Minibinder variants against bacterioferritin

The target was a bacterial iron-storage protein, bacterioferritin: MRSHPRVTGFLAQALNHEYSAVQQYLTQASLCTLWGLEDWAEGFRHEAREELGHADLLSQRLLLAGMAPGAGSLRPPRPGRDLEEMLCHDTDLEQAAVELYAEAAAMSTRLRDHEAAALFARLHADEEEHLRHLQELRAALAARR

The starting binder was: MEKPKSMKDAVELAKEVVRTEKNKTRAYWTVFIYKIEAEELTGGKKAAEIERIFKALLREVNR

Predicted structure:
């Protein structure tokens, strides 16, 4: 399978972002468990599993393009010091993902790589929905005193 | 997401999510938010009942 270097560049960048997200969500889950907030911890574990699934899809696409799917240097996690800060940092993380996938989808379309464009559009939609859920969680948390 | 009008409404909305939502992450958080809203709607006065009902629903999502 042939892939344009710009498309494979987006795949690698996205892979780095997704593994960074997995690391952040798992750190938050561990902190929540330590704090006795098991329902929150399980929610963050669900997030981590979903982002790991995204990393798997991106890795498969990179291998099909004949590239090693290396994430490079992951950013240090920014888990936050309490639930409100955790959700704020997660919102920033997901907003960056939304912007990355929108750009990747547009570029892939211009380059006529319709399979990559479809993948990036699917991941874009997933991250937009994740952002909406984060906003709902923040609103619910703020309403509790 | 539909805003519940009462604790009973929150429970029924959460049960519908468990039945119909296929994405486990979305289902989990949506049910959890309904639990928070039920706690708010009752002013904390039914905490034990809410905890019991919603723990069961959250476990159902995880199955």
């Amino acid at each position: 399978m042939r892939s344009h270097p710009r498309v494979t560049g987006f795949l690698a960048q996205a892979l780095n972002h997704e593994y960074s997200a997995v690391q952040q969500y798992l750190t938050q889950a561990s902190l929540c468990t330590l704090w006795g907030l098991e329902d929150w911890a399980e929610g963050f574990r669900h997030e981590a599993r979903e982002e790991l699934g995204h990393a798997d899809l991106l890795s498969q696409r990179l291998l099909l393009a004949g590239m090693a799917p290396g994430a490079g240097s992951l950013r240090p996690p920014r888990p936050g010091r309490d639930l409100e800060e955790m959700l704020c940092h997660d919102t920033d993380l997901e907003q960056a993902a939304v912007e990355l996938y929108a750009e990747a989808a547009a570029m892939s379309t211009r380059l006529r790589d319709h399979e990559a464009a479809a993948l990036f559009a699917r991941l874009h939609a997933d991250e937009e929905e994740h952002l909406r859920h984060l906003q709902e969680l923040r609103a619910a948390l703020a309403a509790r005193r | 997401m539909e805003k519940p009008k009462s604790m009973k409404d929150a429970v029924e909305l959460a049960k519908e999510v468990v039945r119909t939502e296929k994405n486990k992450t979305r289902a989990y958080w949506t049910v959890f938010i309904y639990k928070i809203e039920a706690e708010e709607l009752t002013g904390g006065k039914k905490a034990a009942e809410i905890e019991r009902i919603f723990k069961a629903l959250l476990r159902e999502v995880n199955r």

The structures and binding effects described here may be plausible, but all were computed and none was measured.

The first mutant carried R26K in the binder's second helix, where arginine formed a salt bridge with target E129 and lay against H133. The swap was predicted to be tolerated, with no gain, and the start remained the working design. Lysine reached both residues without forming the bridge, which suggests that this pairing contributed little.

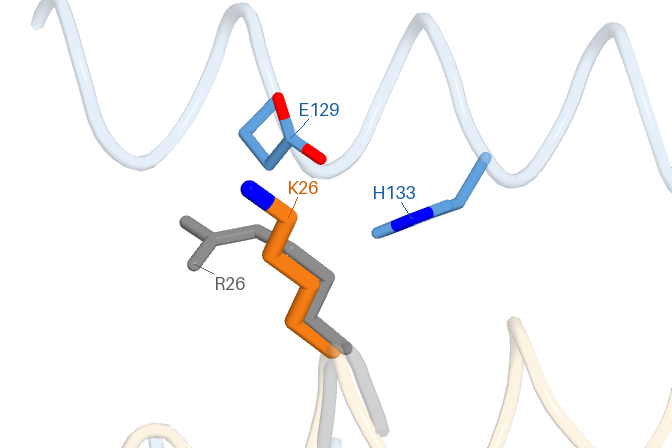
R26K beside target E129 and H133, with the old side chain gray, the new one orange and target residues blue. These views use one predicted model apiece and draw its polar contacts as dashes; the description keeps to bonds found in a majority of the models.

F32L, in the same helix, replaced a phenylalanine that rested on target D39 and W40. Predicted affinity rose sharply, and this became the working design. Leucine kept both contacts, while binder I36 gained contact with target W40 and binder L58 with target D39. The smaller side chain probably let the neighboring surfaces settle together.

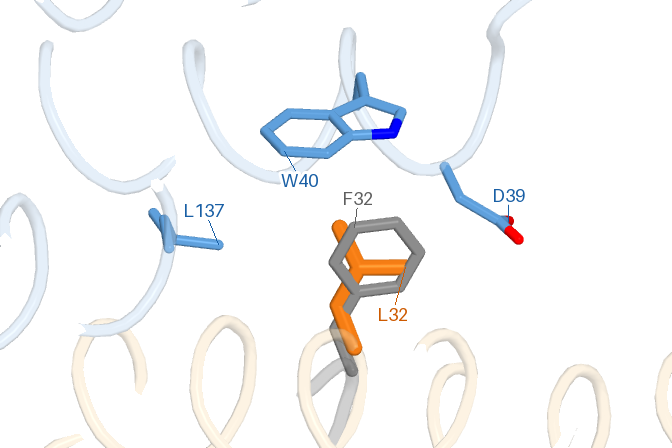
F32L with target D39, W40 and L137.

K35S removed a second-helix lysine that formed a salt bridge with target D39. The mutant underperformed in silico and was dropped. Serine made no stable target contact, and binder L32 also lost touch with D39. Although binder E51 no longer sat near that like-charged aspartate, any relief apparently did not make up for the lost attraction.

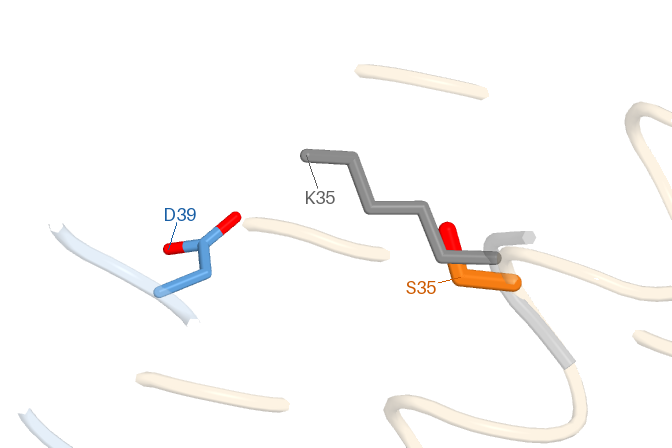
K35S with target D39.

Farther along the helix, E39L replaced a glutamate that only grazed target R144 in the working design. This swap was predicted to be harmful and was not kept. Leucine found no lasting partner. So faint a contact hardly explains the result, though longer-range attraction between glutamate and arginine may have mattered.

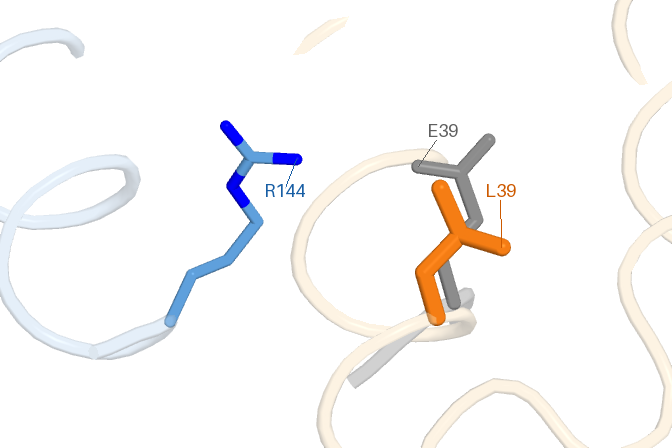
E39L with target R144.

In the third helix, L58F enlarged a leucine that leaned on target D39. The mutant ranked better and became the working design. Phenylalanine touched the same aspartate and added no partner, so the contacts gave no clear explanation. Its broader face may have filled the space more completely.

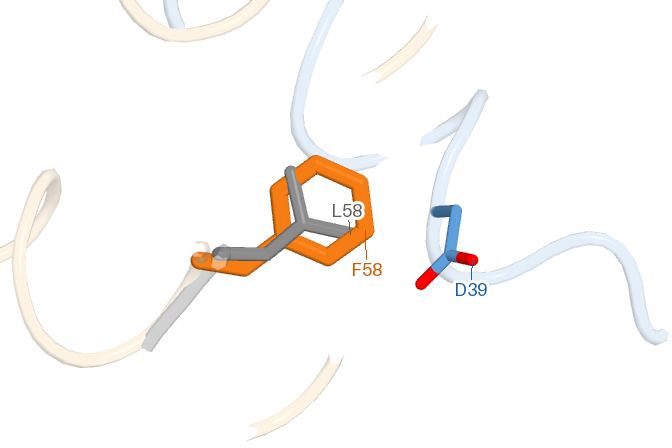
L58F with target D39.

E12R reversed the charge of a first-helix residue that had no stable contact with the target. Predicted affinity was essentially unchanged, and glutamate was retained. Arginine did not engage the target either, as would be expected of a position outside the interface.

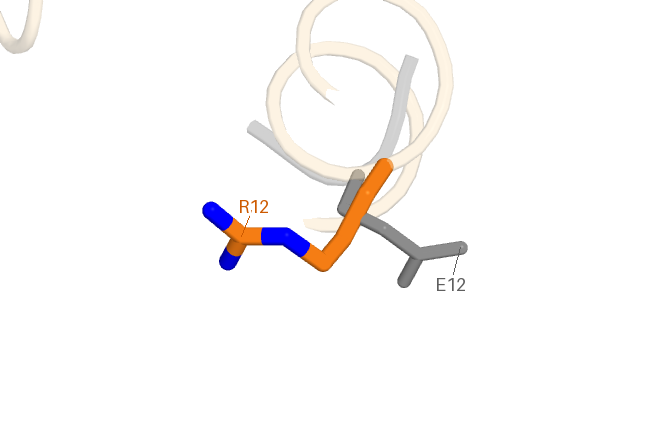
E12R, with no target residue near enough to be drawn.

The next mutant combined Y28L in the second helix with N62Y in the third. Y28 had hydrogen-bonded to the backbone of target D39 and covered D39, E42, G43 and H46, while N62 had hydrogen-bonded to H46. Together the swaps were predicted to be severely damaging, and neither was kept. The binder could no longer be placed reliably on the target. Loss of the broad ring at 28 was a plausible cause, but its effect could not be separated from that of the added bulk at 62.

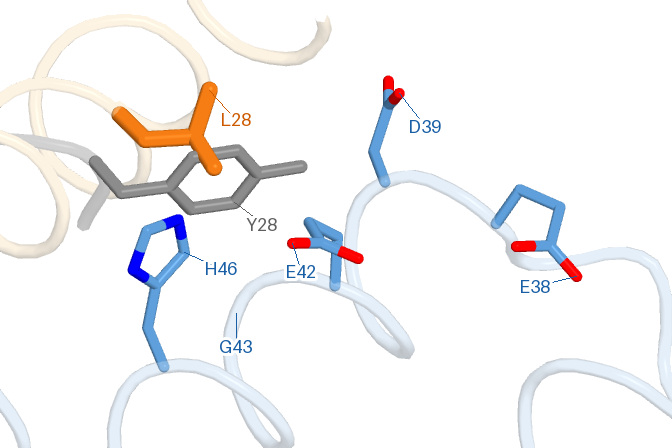
Y28L, with the mutant overlaid on the earlier design's pose, near target E38, D39, E42, G43 and H46.

Y28W changed that same tyrosine and came with E37Q, at a second-helix position lacking any steady target contact. The pair outperformed the working design in silico, and both swaps were carried forward. Tryptophan preserved the tyrosine's backbone hydrogen bond and packing partners, Q37 stayed unengaged, and binder K24 now met target H46. A larger ring may have better covered the surface left open by target G43, which has no side chain. Removing a negative charge near an acidic target could also have helped, so neither swap earned the credit alone.

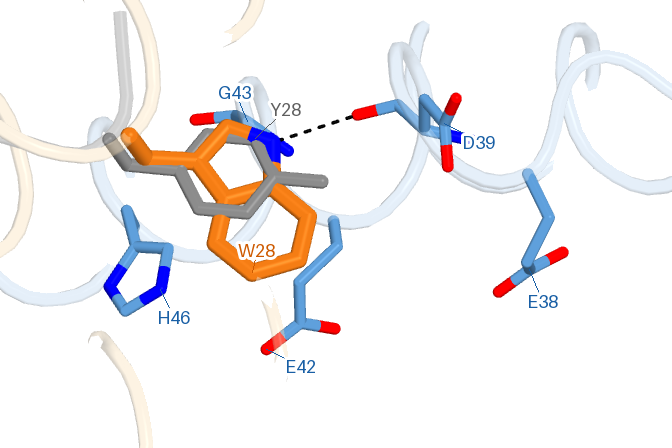
Y28W with target E38, D39, E42, G43 and H46.

W28K put lysine in place of the tryptophan spanning target D39, E42, G43 and H46. Predicted affinity fell steeply, so tryptophan stayed. No trustworthy binding arrangement emerged for the mutant. Because this swap came alone, it suggested that a flexible, positive side chain could not stand in for the ring, even among acidic neighbors.

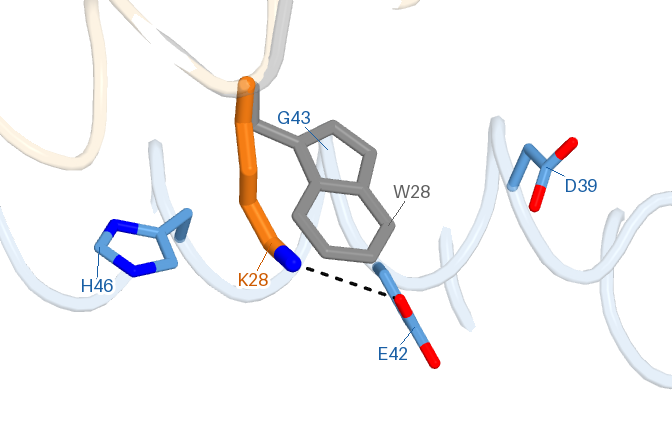
W28K with target D39, E42, G43 and H46.

One helical turn earlier, K24I replaced the lysine lying against target H46. The swap was predicted to be harmless but offered no advantage, and it was not adopted. Isoleucine touched the same histidine, implying that this contact did not need a charge.

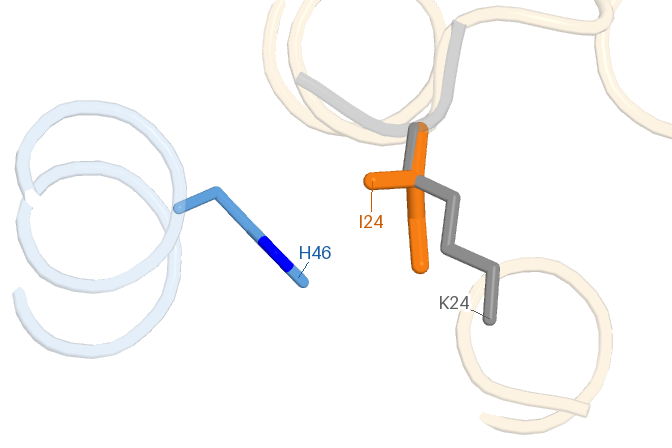
K24I with target H46.

I33E introduced an acid where a second-helix isoleucine nestled against target E136 and L137. The mutant ranked worse and was set aside. Glutamate still touched L137 but brought its negative charge close to E136, which also lost its contact with binder M1. Repulsion and a poorer match to the nonpolar leucine were the likely costs.

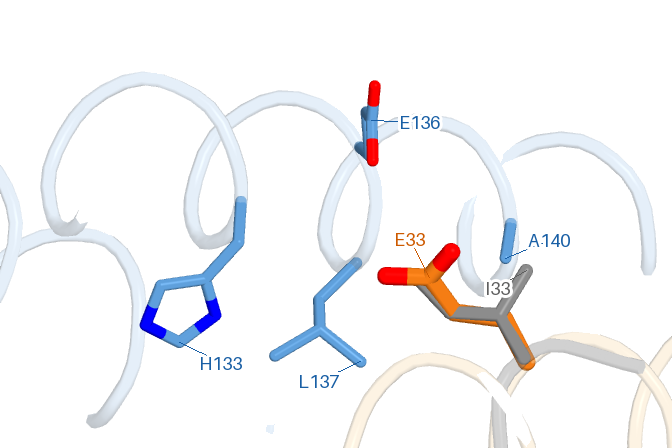
I33E with target H133, E136, L137 and A140.

N62E altered the third-helix asparagine, which in the working design hydrogen-bonded to target E42 and H46. Predicted affinity held about level, and asparagine remained. Glutamate kept the bond to H46 but sat near the like-charged E42, and binder R26 lost its salt bridge to target E129. The charge may have been easier to accommodate so near the end of the chain.

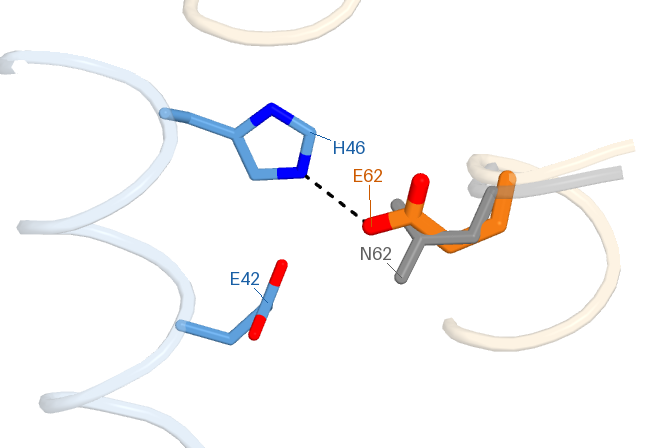
N62E with target E42 and H46.

K24R and L32Y were made together, changing the lysine beside target H46 and the leucine on target D39 and W40. This mutant ranked far worse and was discarded. R24 only brushed H46, while Y32 kept the leucine's partners and added a hydrogen bond to W40. Binder E39 gained a salt bridge with target R144, but binder I36 lost target W40 and A140, and binder W29 no longer lay against target E47. A ring at 32 may have wedged the surfaces apart, consistent with F32L, although K24R could have contributed.

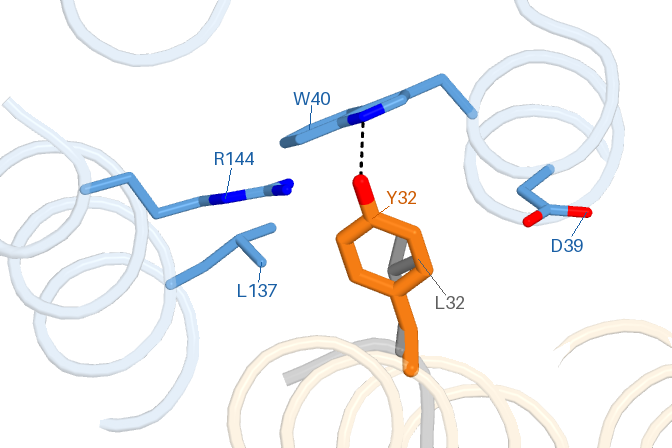
L32Y with target D39, W40, L137 and R144.

Another second-helix pair was T25N with W28R. Threonine had touched target H46 and E47 and hydrogen-bonded to E50 and the H46 backbone, while tryptophan had covered the patch around target G43. The combination underperformed badly in silico and was not kept. N25 retained H46 contact and the E50 bond, R28 reached only H46, and neither bonded to the target backbone. Binder K24, W29 and L32 also lost contacts, although L32 picked up target L137. The missing ring probably mattered, given W28K, but the share due to T25N was unknown.

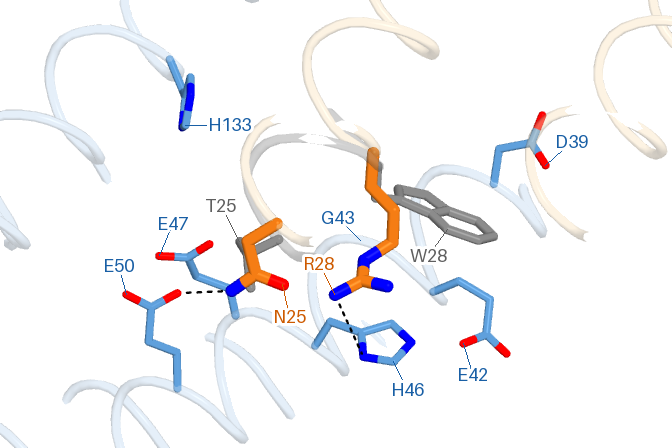
T25N and W28R with target D39, E42, G43, H46, E47 and E50.

E40N shortened and neutralized a second-helix glutamate that rested against target R144. The swap was predicted to be tolerated, leaving the working design as it was. Asparagine hydrogen-bonded to the backbone of target A140 and touched A143 and R144, and binder L32 reached target L137. Those gains may have been offset elsewhere, since binder R26 lost its bridge to target E129 and binder W29 its packing against target E47.

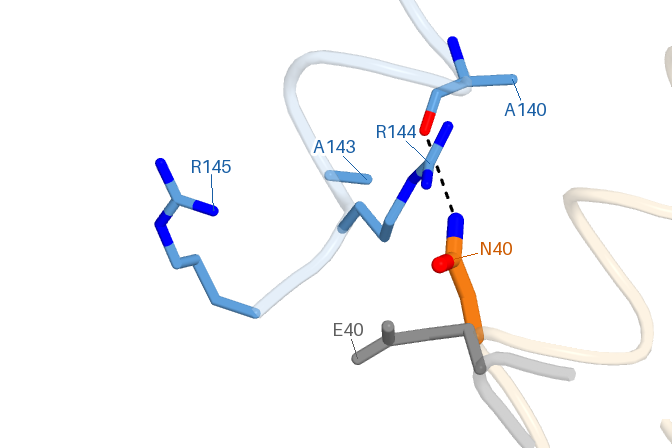
E40N with target A140, A143, R144 and R145.

L32A and I33V trimmed adjacent side chains, the leucine on target D39 and W40 and the isoleucine on target E136 and L137. Predicted affinity fell, and both were rejected. Valine kept the isoleucine's partners, whereas alanine lost the leucine's and merely skimmed L137. An unfilled space at 32 seemed the likelier cause, though neither swap was tested alone.

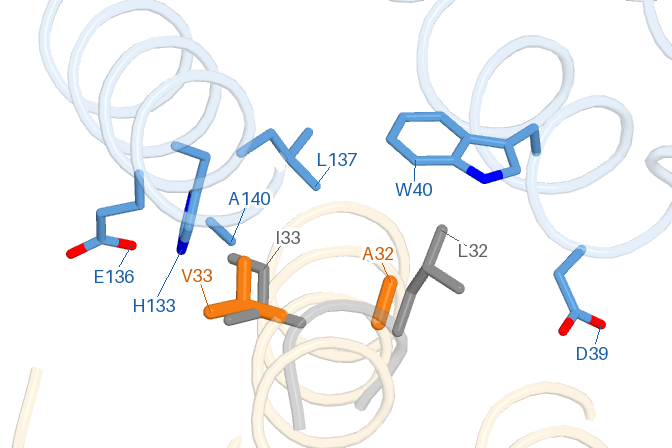
L32A and I33V with target D39, W40, E136 and L137.

The best design carried Y28W, F32L, E37Q and L58F, ranked far better than the start and had a confidently predicted interface. Its sequence was: MEKPKSMKDAVELAKEVVRTEKNKTRAWWTVLIYKIQAEELTGGKKAAEIERIFKALFREVNR

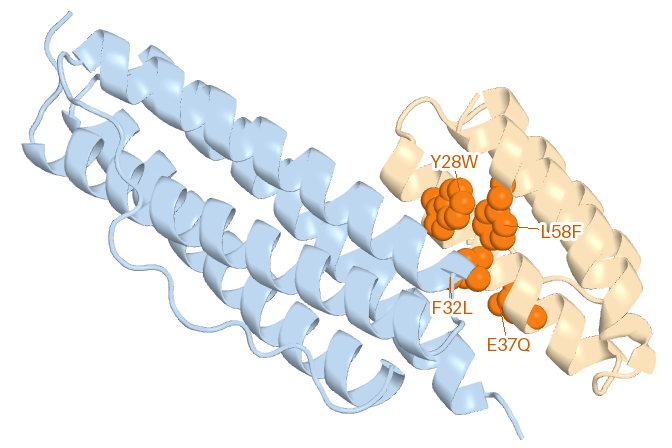
The whole final complex, with the target pale blue, the binder pale orange and side chains that differ from the start as orange spheres.

Overall, the predictions favored a binder that laid closely fitted nonpolar side chains from its second helix across a largely acidic site. They favored a broad aromatic ring at binder position 28, covering target G43 and bonding to the D39 backbone, with tryptophan in the best design. Position 32 did best with a medium-sized leucine against target W40, and 33 with a nonpolar residue against target L137. Around target D39, the preferred binder residues were lysine at 35 and phenylalanine at 58, while glutamate outranked leucine at 39, near target R144. Binder T25, W29 and I36 also carried much of the modelled interface, though none was varied alone.

The predictions disfavored an acid at binder position 33, loss of the K35 salt bridge, every mutant lacking a ring at 28, and those with a ring or alanine at 32. The single swaps at 12, 24, 26, 40 and 62 made little difference, and a new hydrogen bond was no assurance of higher predicted affinity when packing was lost elsewhere.